Interviewer: The target is a Pseudomonas protein of the polyketide cyclase/dehydrase and lipid transport family, or possibly one domain of it: MPTLQITTLIPGRKPEDVLEFCLEGINFPKIFPERITPLGHVDLSLLRIEAGRQFRFRHWMFNVIPMNWTVVIREVGEMHFIDEMLKGPMRAFRHEHRVAAGEGGTLYTDRVTYSALGGAPLEWLLVNGYMRRIFEARHRNMLELLK

The starting design is an 87-residue minibinder: MTKEERQKKNMEVFNTLPDDVKRLALSILKMMLDAMDLSMALKAAAEAAGDEEEYGFPNYVSLKDPSDREYYEDLKALYDEGSRQMQ

Predicted complex (target, then binder):
Amino acid sequence: MPTLQITTLIPGRKPEDVLEFCLEGINFPKIFPERITPLGHVDLSLLRIEAGRQFRFRHWMFNVIPMNWTVVIREVGEMHFIDEMLKGPMRAFRHEHRVAAGEGGTLYTDRVTYSALGGAPLEWLLVNGYMRRIFEARHRNMLELLK
Amino acid sequence: MTKEERQKKNMEVFNTLPDDVKRLALSILKMMLDAMDLSMALKAAAEAAGDEEEYGFPNYVSLKDPSDREYYEDLKALYDEGSRQMQ
Repeated sequence: MPTLQITTLIPGRKPEDVLEFCLEGINFPKIFPERITPLGHVDLSLLRIEAGRQFRFRHWMFNVIPMNWTVVIREVGEMHFIDEMLKGPMRAFRHEHRVAAGEGGTLYTDRVTYSALGGAPLEWLLVNGYMRRIFEARHRNMLELLK
Repeated sequence: MTKEERQKKNMEVFNTLPDDVKRLALSILKMMLDAMDLSMALKAAAEAAGDEEEYGFPNYVSLKDPSDREYYEDLKALYDEGSRQMQ
């Protein structure tokens, strides 16, 4: 199963503050580089990431192709949290969000372990580049919002 | 990796596939490229109308974004060469 790991230094922010930003559900659509629309009747301003909670949302690939996801929060720690796909367009998808103190700010890491349908060659050709593009853009958006 | 190294690697992986799987991969690549083209067209139409906020514009595809350009060019190079080989 491929693993993508991207780390970015967020200047001038404490790890606790970066993690708290990510734990607020309203911020997920703000940092994701393609449109996210929640499914069901959800007030994003009240939505917090907590262990055991499930989220249903529509991800719009390239802002045009709808993909429905159900994810569950597997754990929330002092310096990380993990979500996992229960239903969606992947065979498997597990996402760790981690913070740590860095020089002059916070090191934020996304670590994603995933498997796509069609086996490793199709995964390489169709999915791996897309995943890298998405998470690199996600990190650029976080930097902008957390200036 | 350089652009040339990535595109060479992509063709090496493509060439490992059975013919029916190659045709499936090409069909999916075409749908992805068409979706990226549509995304760019919707962005351009919104810009021309002065109405970008009405389309909810973070991150429609733009070839001015180096990441979008690199990804699009890699997919297109793979699709063009893969299609040529399967003719």

What does the site look like?

Designer: Target P121, L122, W124, L125 and L126 form a greasy helical patch, and F62, V64 and I65 offer more hydrophobic surface. The rest is more polar, including the stretch from P29 to R35 and helical R133, E136 and R140. Every structure and outcome here is computed, with no experiment to confirm it.

Interviewer: The first candidate is N10→S/S83→T. Binder N10, in helix 1, hydrogen-bonds to target W124, while S83 in helix 3 has no lasting contact. Where does it land relative to the start?

Designer: Above it in predicted binding, so it becomes the incumbent, the design to beat. Serine keeps the hydrogen bond, and T83 stays uninvolved. Binder M1 gains target W124, and M32 and Y71 gain target L126, though the V21 and S67 contacts lapse. A smaller residue may seat the helix better, but neither substitution is isolated.

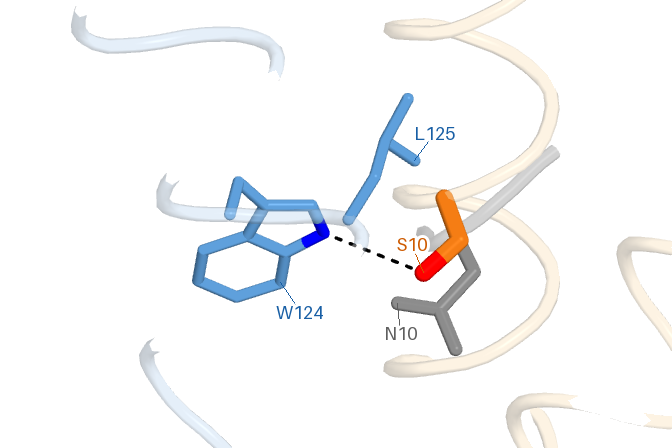
N10→S beside target W124 and L125, with the old side chain gray, the new one orange and the target's residues blue. These views use one predicted model apiece and draw its polar contacts as dashes; the description keeps to bonds found in a majority of the models.

Interviewer: With K9→V/Y60→T, does the binder become less sticky? K9 in helix 1 lies against target W124, and loop residue Y60 against target N63.

Designer: Yes, much less in the prediction, which finds no reliable arrangement for the pair. Both replacements are short and branched, and may fail to reach their partners.

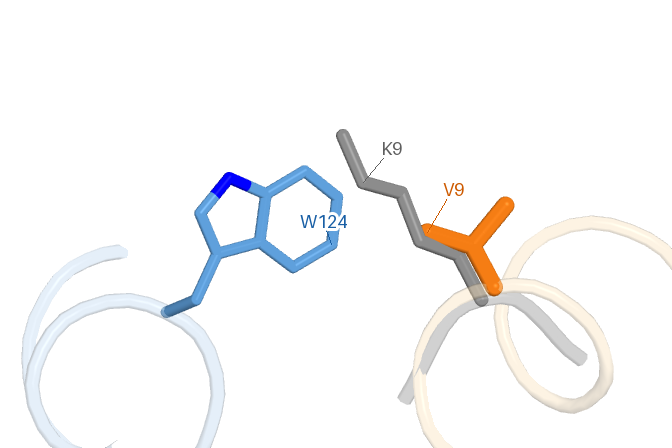
K9→V near target W124.

Interviewer: Binder M31, in helix 2, has no consistent target contact. Would M31→L be preferred over the incumbent?

Designer: No, neither is predicted to bind better, so methionine stays. Leucine makes no lasting contact either, which probably explains why this hydrophobic swap is tolerated.

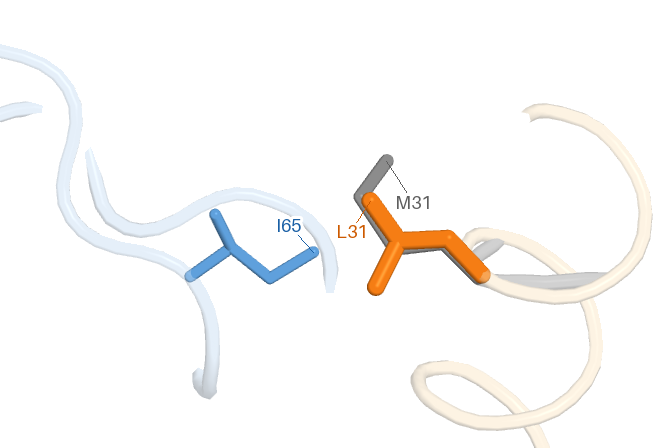
M31→L near target I65.

Interviewer: Binder F14 in helix 1 rests on target L125, and loop residue F57 on target K30, N141 and L145. What's the outcome of F14→R/F57→A?

Designer: A large predicted reduction, with no dependable binding mode. A charge facing leucine and the loss of a ring in the loop could each be costly.

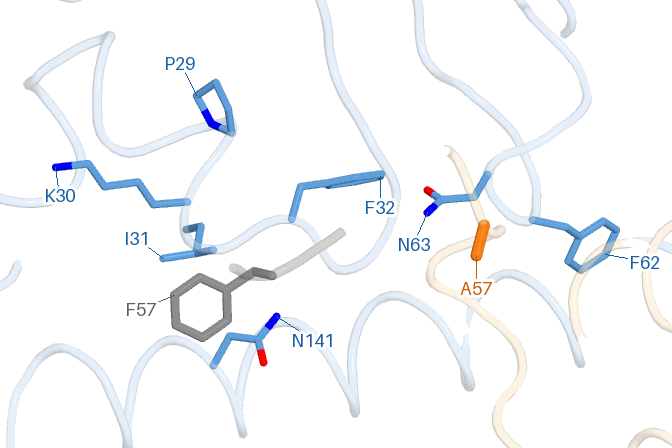
F57→A laid onto the earlier pose, near target K30, F32 and N141.

Interviewer: Would L17→V/Y60→H strengthen the grip? These binder loop residues touch target P121 and N63, respectively.

Designer: No, the modelled grip weakens. The binder sits differently, with V17 on target V64 and H60 grazing target K87. The original side chains may help fix its orientation.

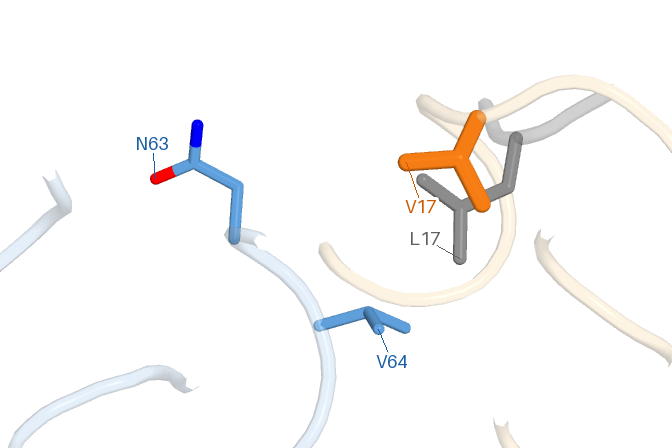
L17→V near target N63 and V64, with the old binder laid onto the new pose.

Interviewer: Binder M1 lies against target W124. Where does M1→F land relative to the incumbent?

Designer: Below it in predicted binding. Phenylalanine still meets W124, so the contacts don't explain the drop. Pairing two aromatic rings is no automatic gain.

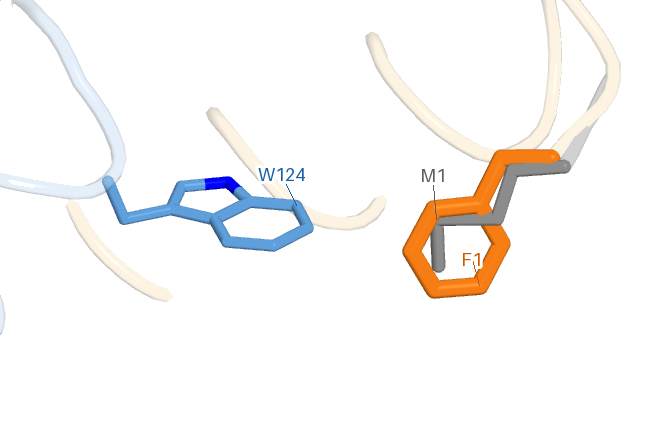
M1→F beside target W124.

Interviewer: Binder M32 in helix 2 touches target F62 and L126, while S67 in helix 3 skims target R133, E136 and R140. Is M32→N/S67→Y less sticky?

Designer: Yes, far less by the prediction. The binder relocates, with N32 against target M67 and P89, and Y67 brushing target G40, R56 and N68. Asparagine probably suits the original greasy spot poorly, though tyrosine's bulk could also be responsible.

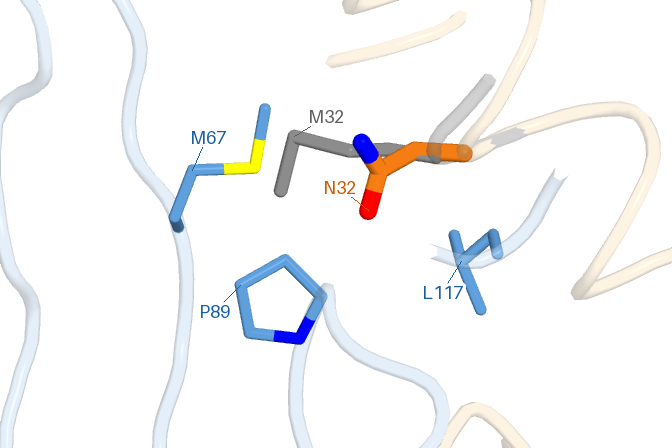
M32→N near target M67, P89 and L117, with the old binder laid onto the new pose.

Interviewer: Binder loop residue N59 only brushes target P33 and N63. Would N59→K be preferred?

Designer: Yes, it is predicted to bind far better and becomes the incumbent. Lysine hydrogen-bonds to the backbone of target P29 and F32 and lies along E34 and R35. Its length probably lets the positive tip reach carbonyl oxygens that asparagine cannot. Binder F57 also gains target E144, while V21 regains target L122 and S67 its bond to target R140.

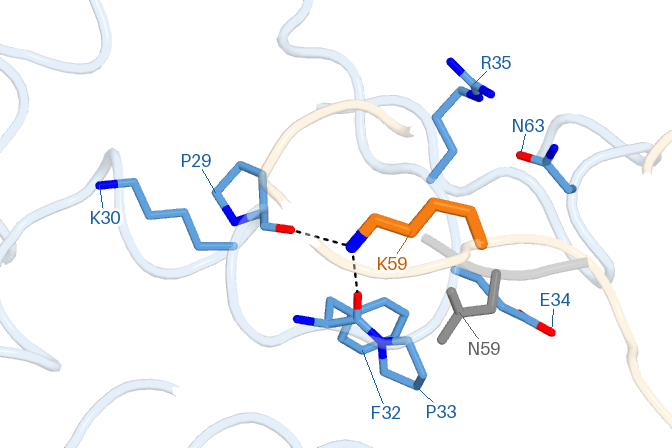
N59→K among target P29, F32, P33, E34 and R35.

Interviewer: What's the outcome of K59→L/V61→L? Binder K59 makes those backbone bonds, and V61 in the same loop touches target F62.

Designer: A large predicted reduction. L59 has no stable partner, L61 merely grazes target R133, and binder F57 loses target N141, E144 and L145. Leucine's side chain cannot hydrogen-bond, which may loosen the loop, although V61→L could contribute.

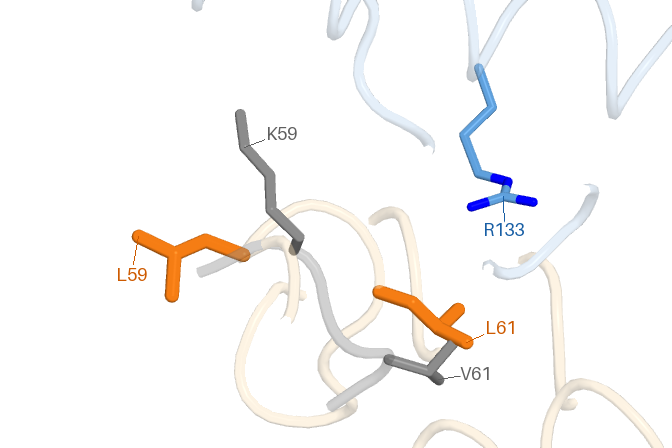
K59→L/V61→L with target R133, the old binder laid onto the new pose.

Interviewer: Binder L42 in helix 2 lightly touches target V64, as loop residue P58 does target P33. Would L42→F/P58→V strengthen the grip?

Designer: No, it is expected to weaken. F42 settles against V64, but V58 has no regular contact, and binder A35, K59 and S67 lose target F62, R35 and R133, respectively. Either the added bulk or the loss of proline's rigidity might unsettle the fit.

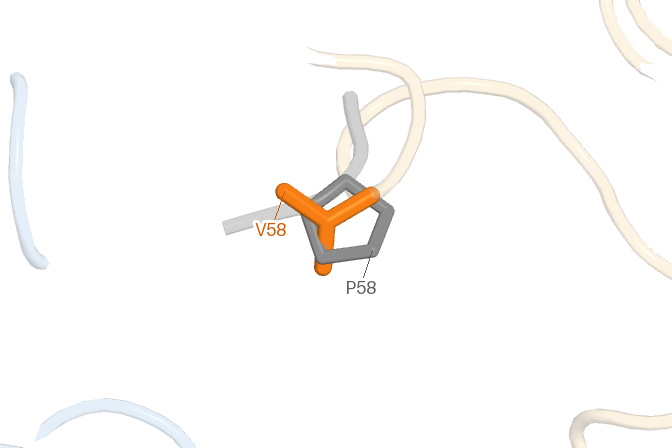
P58→V, with no target residue close enough to draw.

Interviewer: Binder R6, in helix 1, has no lasting target contact. Where does R6→Q land?

Designer: Below the incumbent in predicted binding. In a different pose, glutamine hydrogen-bonds to target R58 and leans on target W60. The old contacts don't explain the move, but a new hydrogen bond need not mean a better interface.

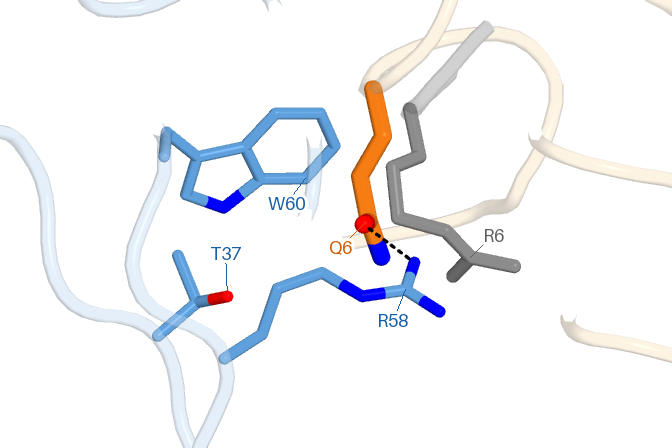
R6→Q near target T37, R58 and W60, with the old binder laid onto the new pose.

Interviewer: Binder F57 nestles against target N141, E144 and L145. Does F57→Y make the binder less sticky?

Designer: Yes, less sticky in the prediction. Tyrosine only skims target P29, and binder K59 loses its bond to P29 and its contact with target R35. The extra hydroxyl seems to fit poorly, displacing the ring and disturbing the nearby lysine.

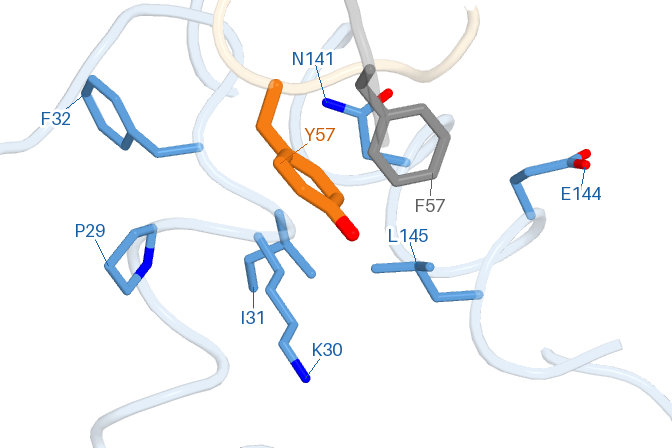
F57→Y near target P29, N141, E144 and L145.

Interviewer: Binder V13 in helix 1 touches target P121, W124 and L125, and Y60 touches target N63. Would V13→A/Y60→E be preferred?

Designer: No, the incumbent is predicted to bind far better, and the candidate has no trustworthy placement. Alanine would cover less of the greasy patch, while glutamate replaces a broad ring with a charge. Either could be responsible.

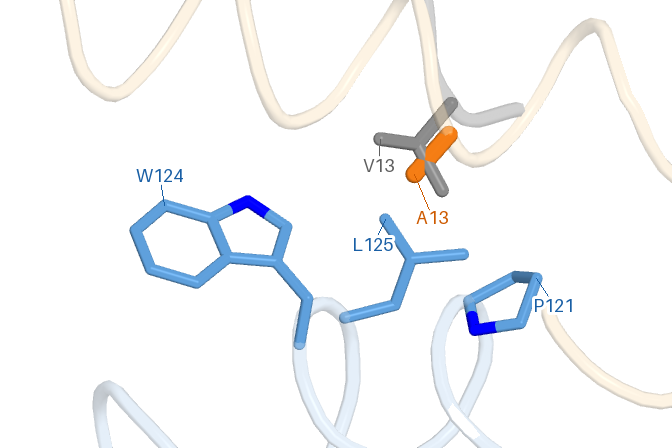
V13→A near target P121, W124 and L125.

Interviewer: What's the outcome of S10→Y/K59→Q? Binder S10 now lightly touches target W124 and L125, and K59 bonds to the backbone of target P29 and F32.

Designer: A large predicted reduction, although Y10 lies against W124 and L125. Q59 touches target P33 and makes a backbone hydrogen bond with target N63, but the lysine's bonds are gone, and binder S67 loses target R133, E136 and R140. Shorter, neutral glutamine seems a poor stand-in, though tyrosine may share the blame.

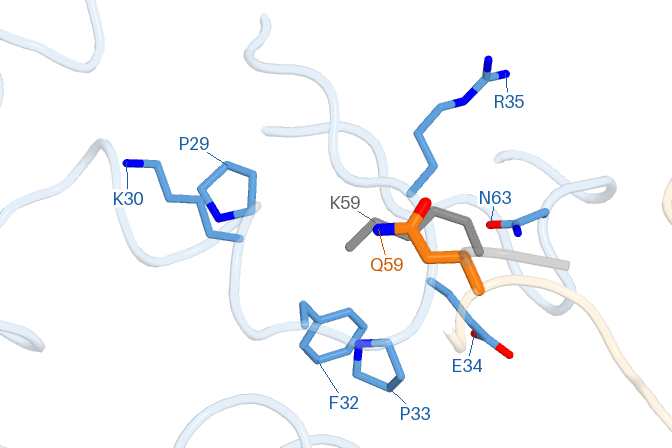
K59→Q among target P29, F32, P33 and N63.

Interviewer: Would S10→N/L42→R strengthen the grip? Binder S10 grazes target W124 and L125, and L42 grazes target V64.

Designer: No, the predicted grip weakens sharply, and no convincing complex emerges. The starting design accommodates N10, so suspicion leans toward a charged arginine beside V64, without proof.

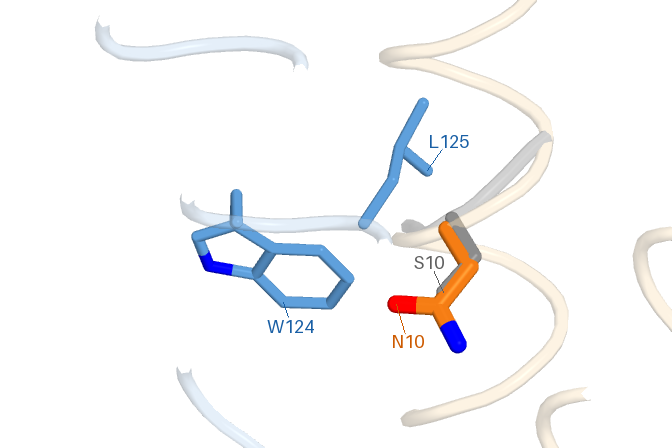
S10→N laid onto the earlier pose, near target W124 and L125.

Interviewer: Neither binder K43 in helix 2 nor loop residue D51 keeps a target contact. Where does K43→R/D51→E land?

Designer: Above the incumbent in predicted binding, and it takes over. Both substitutions preserve charge, neither new residue holds onto the target, and binder V21 loses target L122. The contacts leave this gain unexplained.

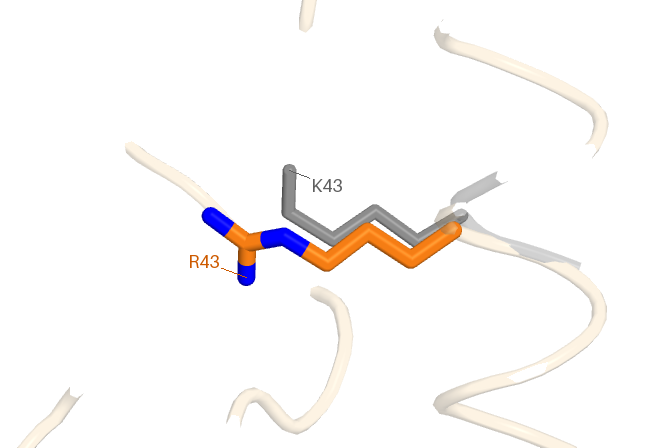
K43→R, with no target residue close enough to draw.

Interviewer: Binder K59 bonds to target P29 and F32 and touches E34 and N63, while D68 in helix 3 forms a salt bridge with target R133. Is K59→I/D68→E less sticky?

Designer: Yes, much less as modelled. E68 keeps the bridge, but I59 retains only N63. The binder shifts, its M1 and S10 losing target W124 and its M32 losing target L126. The missing lysine bonds are again a plausible cause, though the longer acid might also push the binder aside.

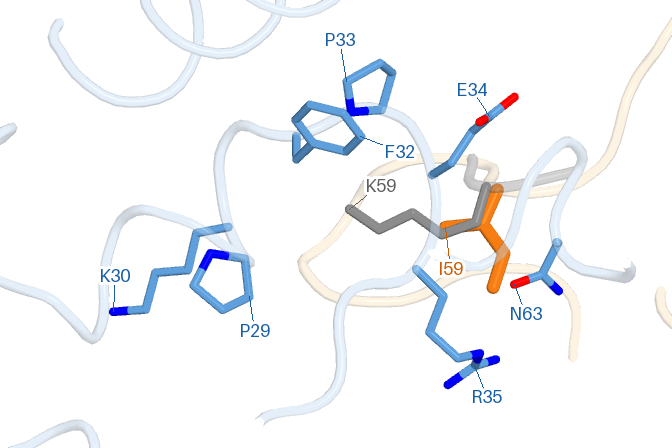
K59→I among target P29, F32, E34 and N63.

Interviewer: Binder P58 skims target P33, and E70 in helix 3 has no regular partner. Would P58→R/E70→A be preferred?

Designer: No, the incumbent is predicted to bind better. Neither new residue engages the target. Binder V21, M31 and K59 gain contacts, but M1, S39 and Y55 lose theirs with target W124, F62 and P29, respectively. The loop may be rearranging without its proline.

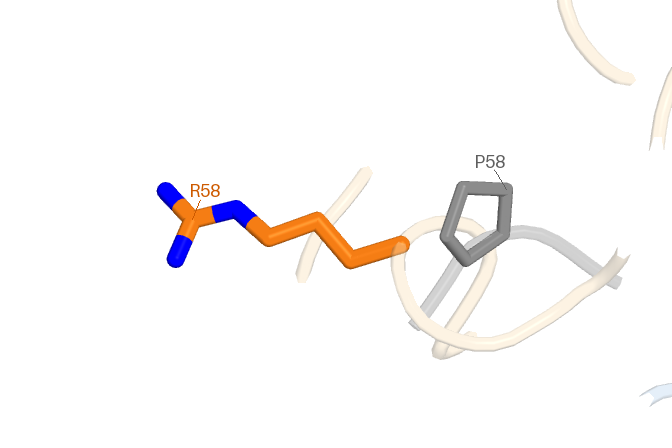
P58→R, with no target residue near enough to show.

Interviewer: What's the outcome of K8→A/P58→R? Binder K8 in helix 1 has no lasting contact, and P58 has that light touch on target P33.

Designer: A predicted reduction. Neither replacement finds a partner, and binder Y55, F57 and S67 lose target P29, E144 and R133, respectively. Every candidate lacking P58 falls behind, suggesting that it shapes the loop, though it is never changed alone.

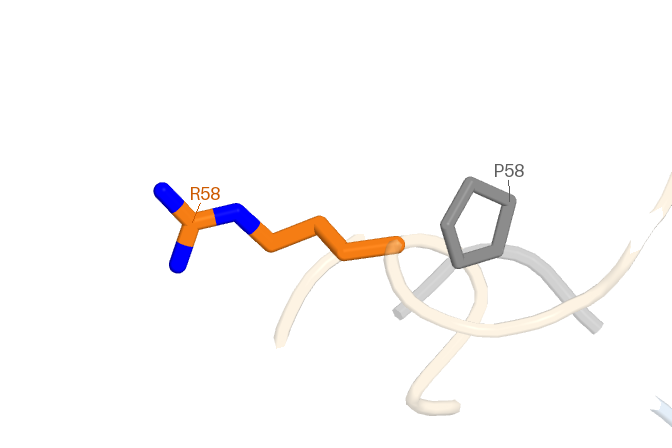
P58→R in the K8→A/P58→R candidate, with no target residue within drawing range.

Interviewer: Which design comes out best overall?

Designer: The one carrying N10→S/K43→R/D51→E/N59→K/S83→T. It is predicted to bind far better than the start, with a confidently modelled interface: MTKEERQKKSMEVFNTLPDDVKRLALSILKMMLDAMDLSMALRAAAEAAGEEEEYGFPKYVSLKDPSDREYYEDLKALYDEGTRQMQ

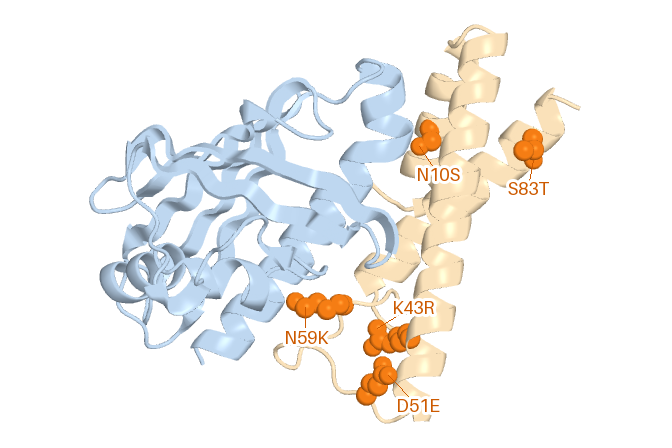
The whole final complex, with the target pale blue, the binder pale orange and the side chains that differ from the start as orange spheres.

Interviewer: So what does this target want from a binder?

Designer: The predictions favor hydrophobic cover for the target's P121 to L126 patch, from binder V13, F14, L17, I28, L29 and L78, with M1, K9 and a small polar S10 at target W124. Binder M32, A35, M36, V61 and Y71 gather around target F62. On the polar side, binder E54, D65 and D68 pair with target R35, R140 and R133, respectively, and S67 hydrogen-bonds to target E136 and R140. Many of these roles rest on modelled contacts alone.

The clearest preferences lie in the binder's loop: lysine at 59 to reach the backbone of target P29 and F32, and phenylalanine rather than tyrosine at 57, against target N141, E144 and L145. Methionine is also favored over phenylalanine at 1, and arginine over glutamine at 6. Paired substitutions argue more tentatively for keeping P58 and Y60, and against shrinking the hydrophobic contacts or putting polar or charged side chains against the target's greasy surfaces.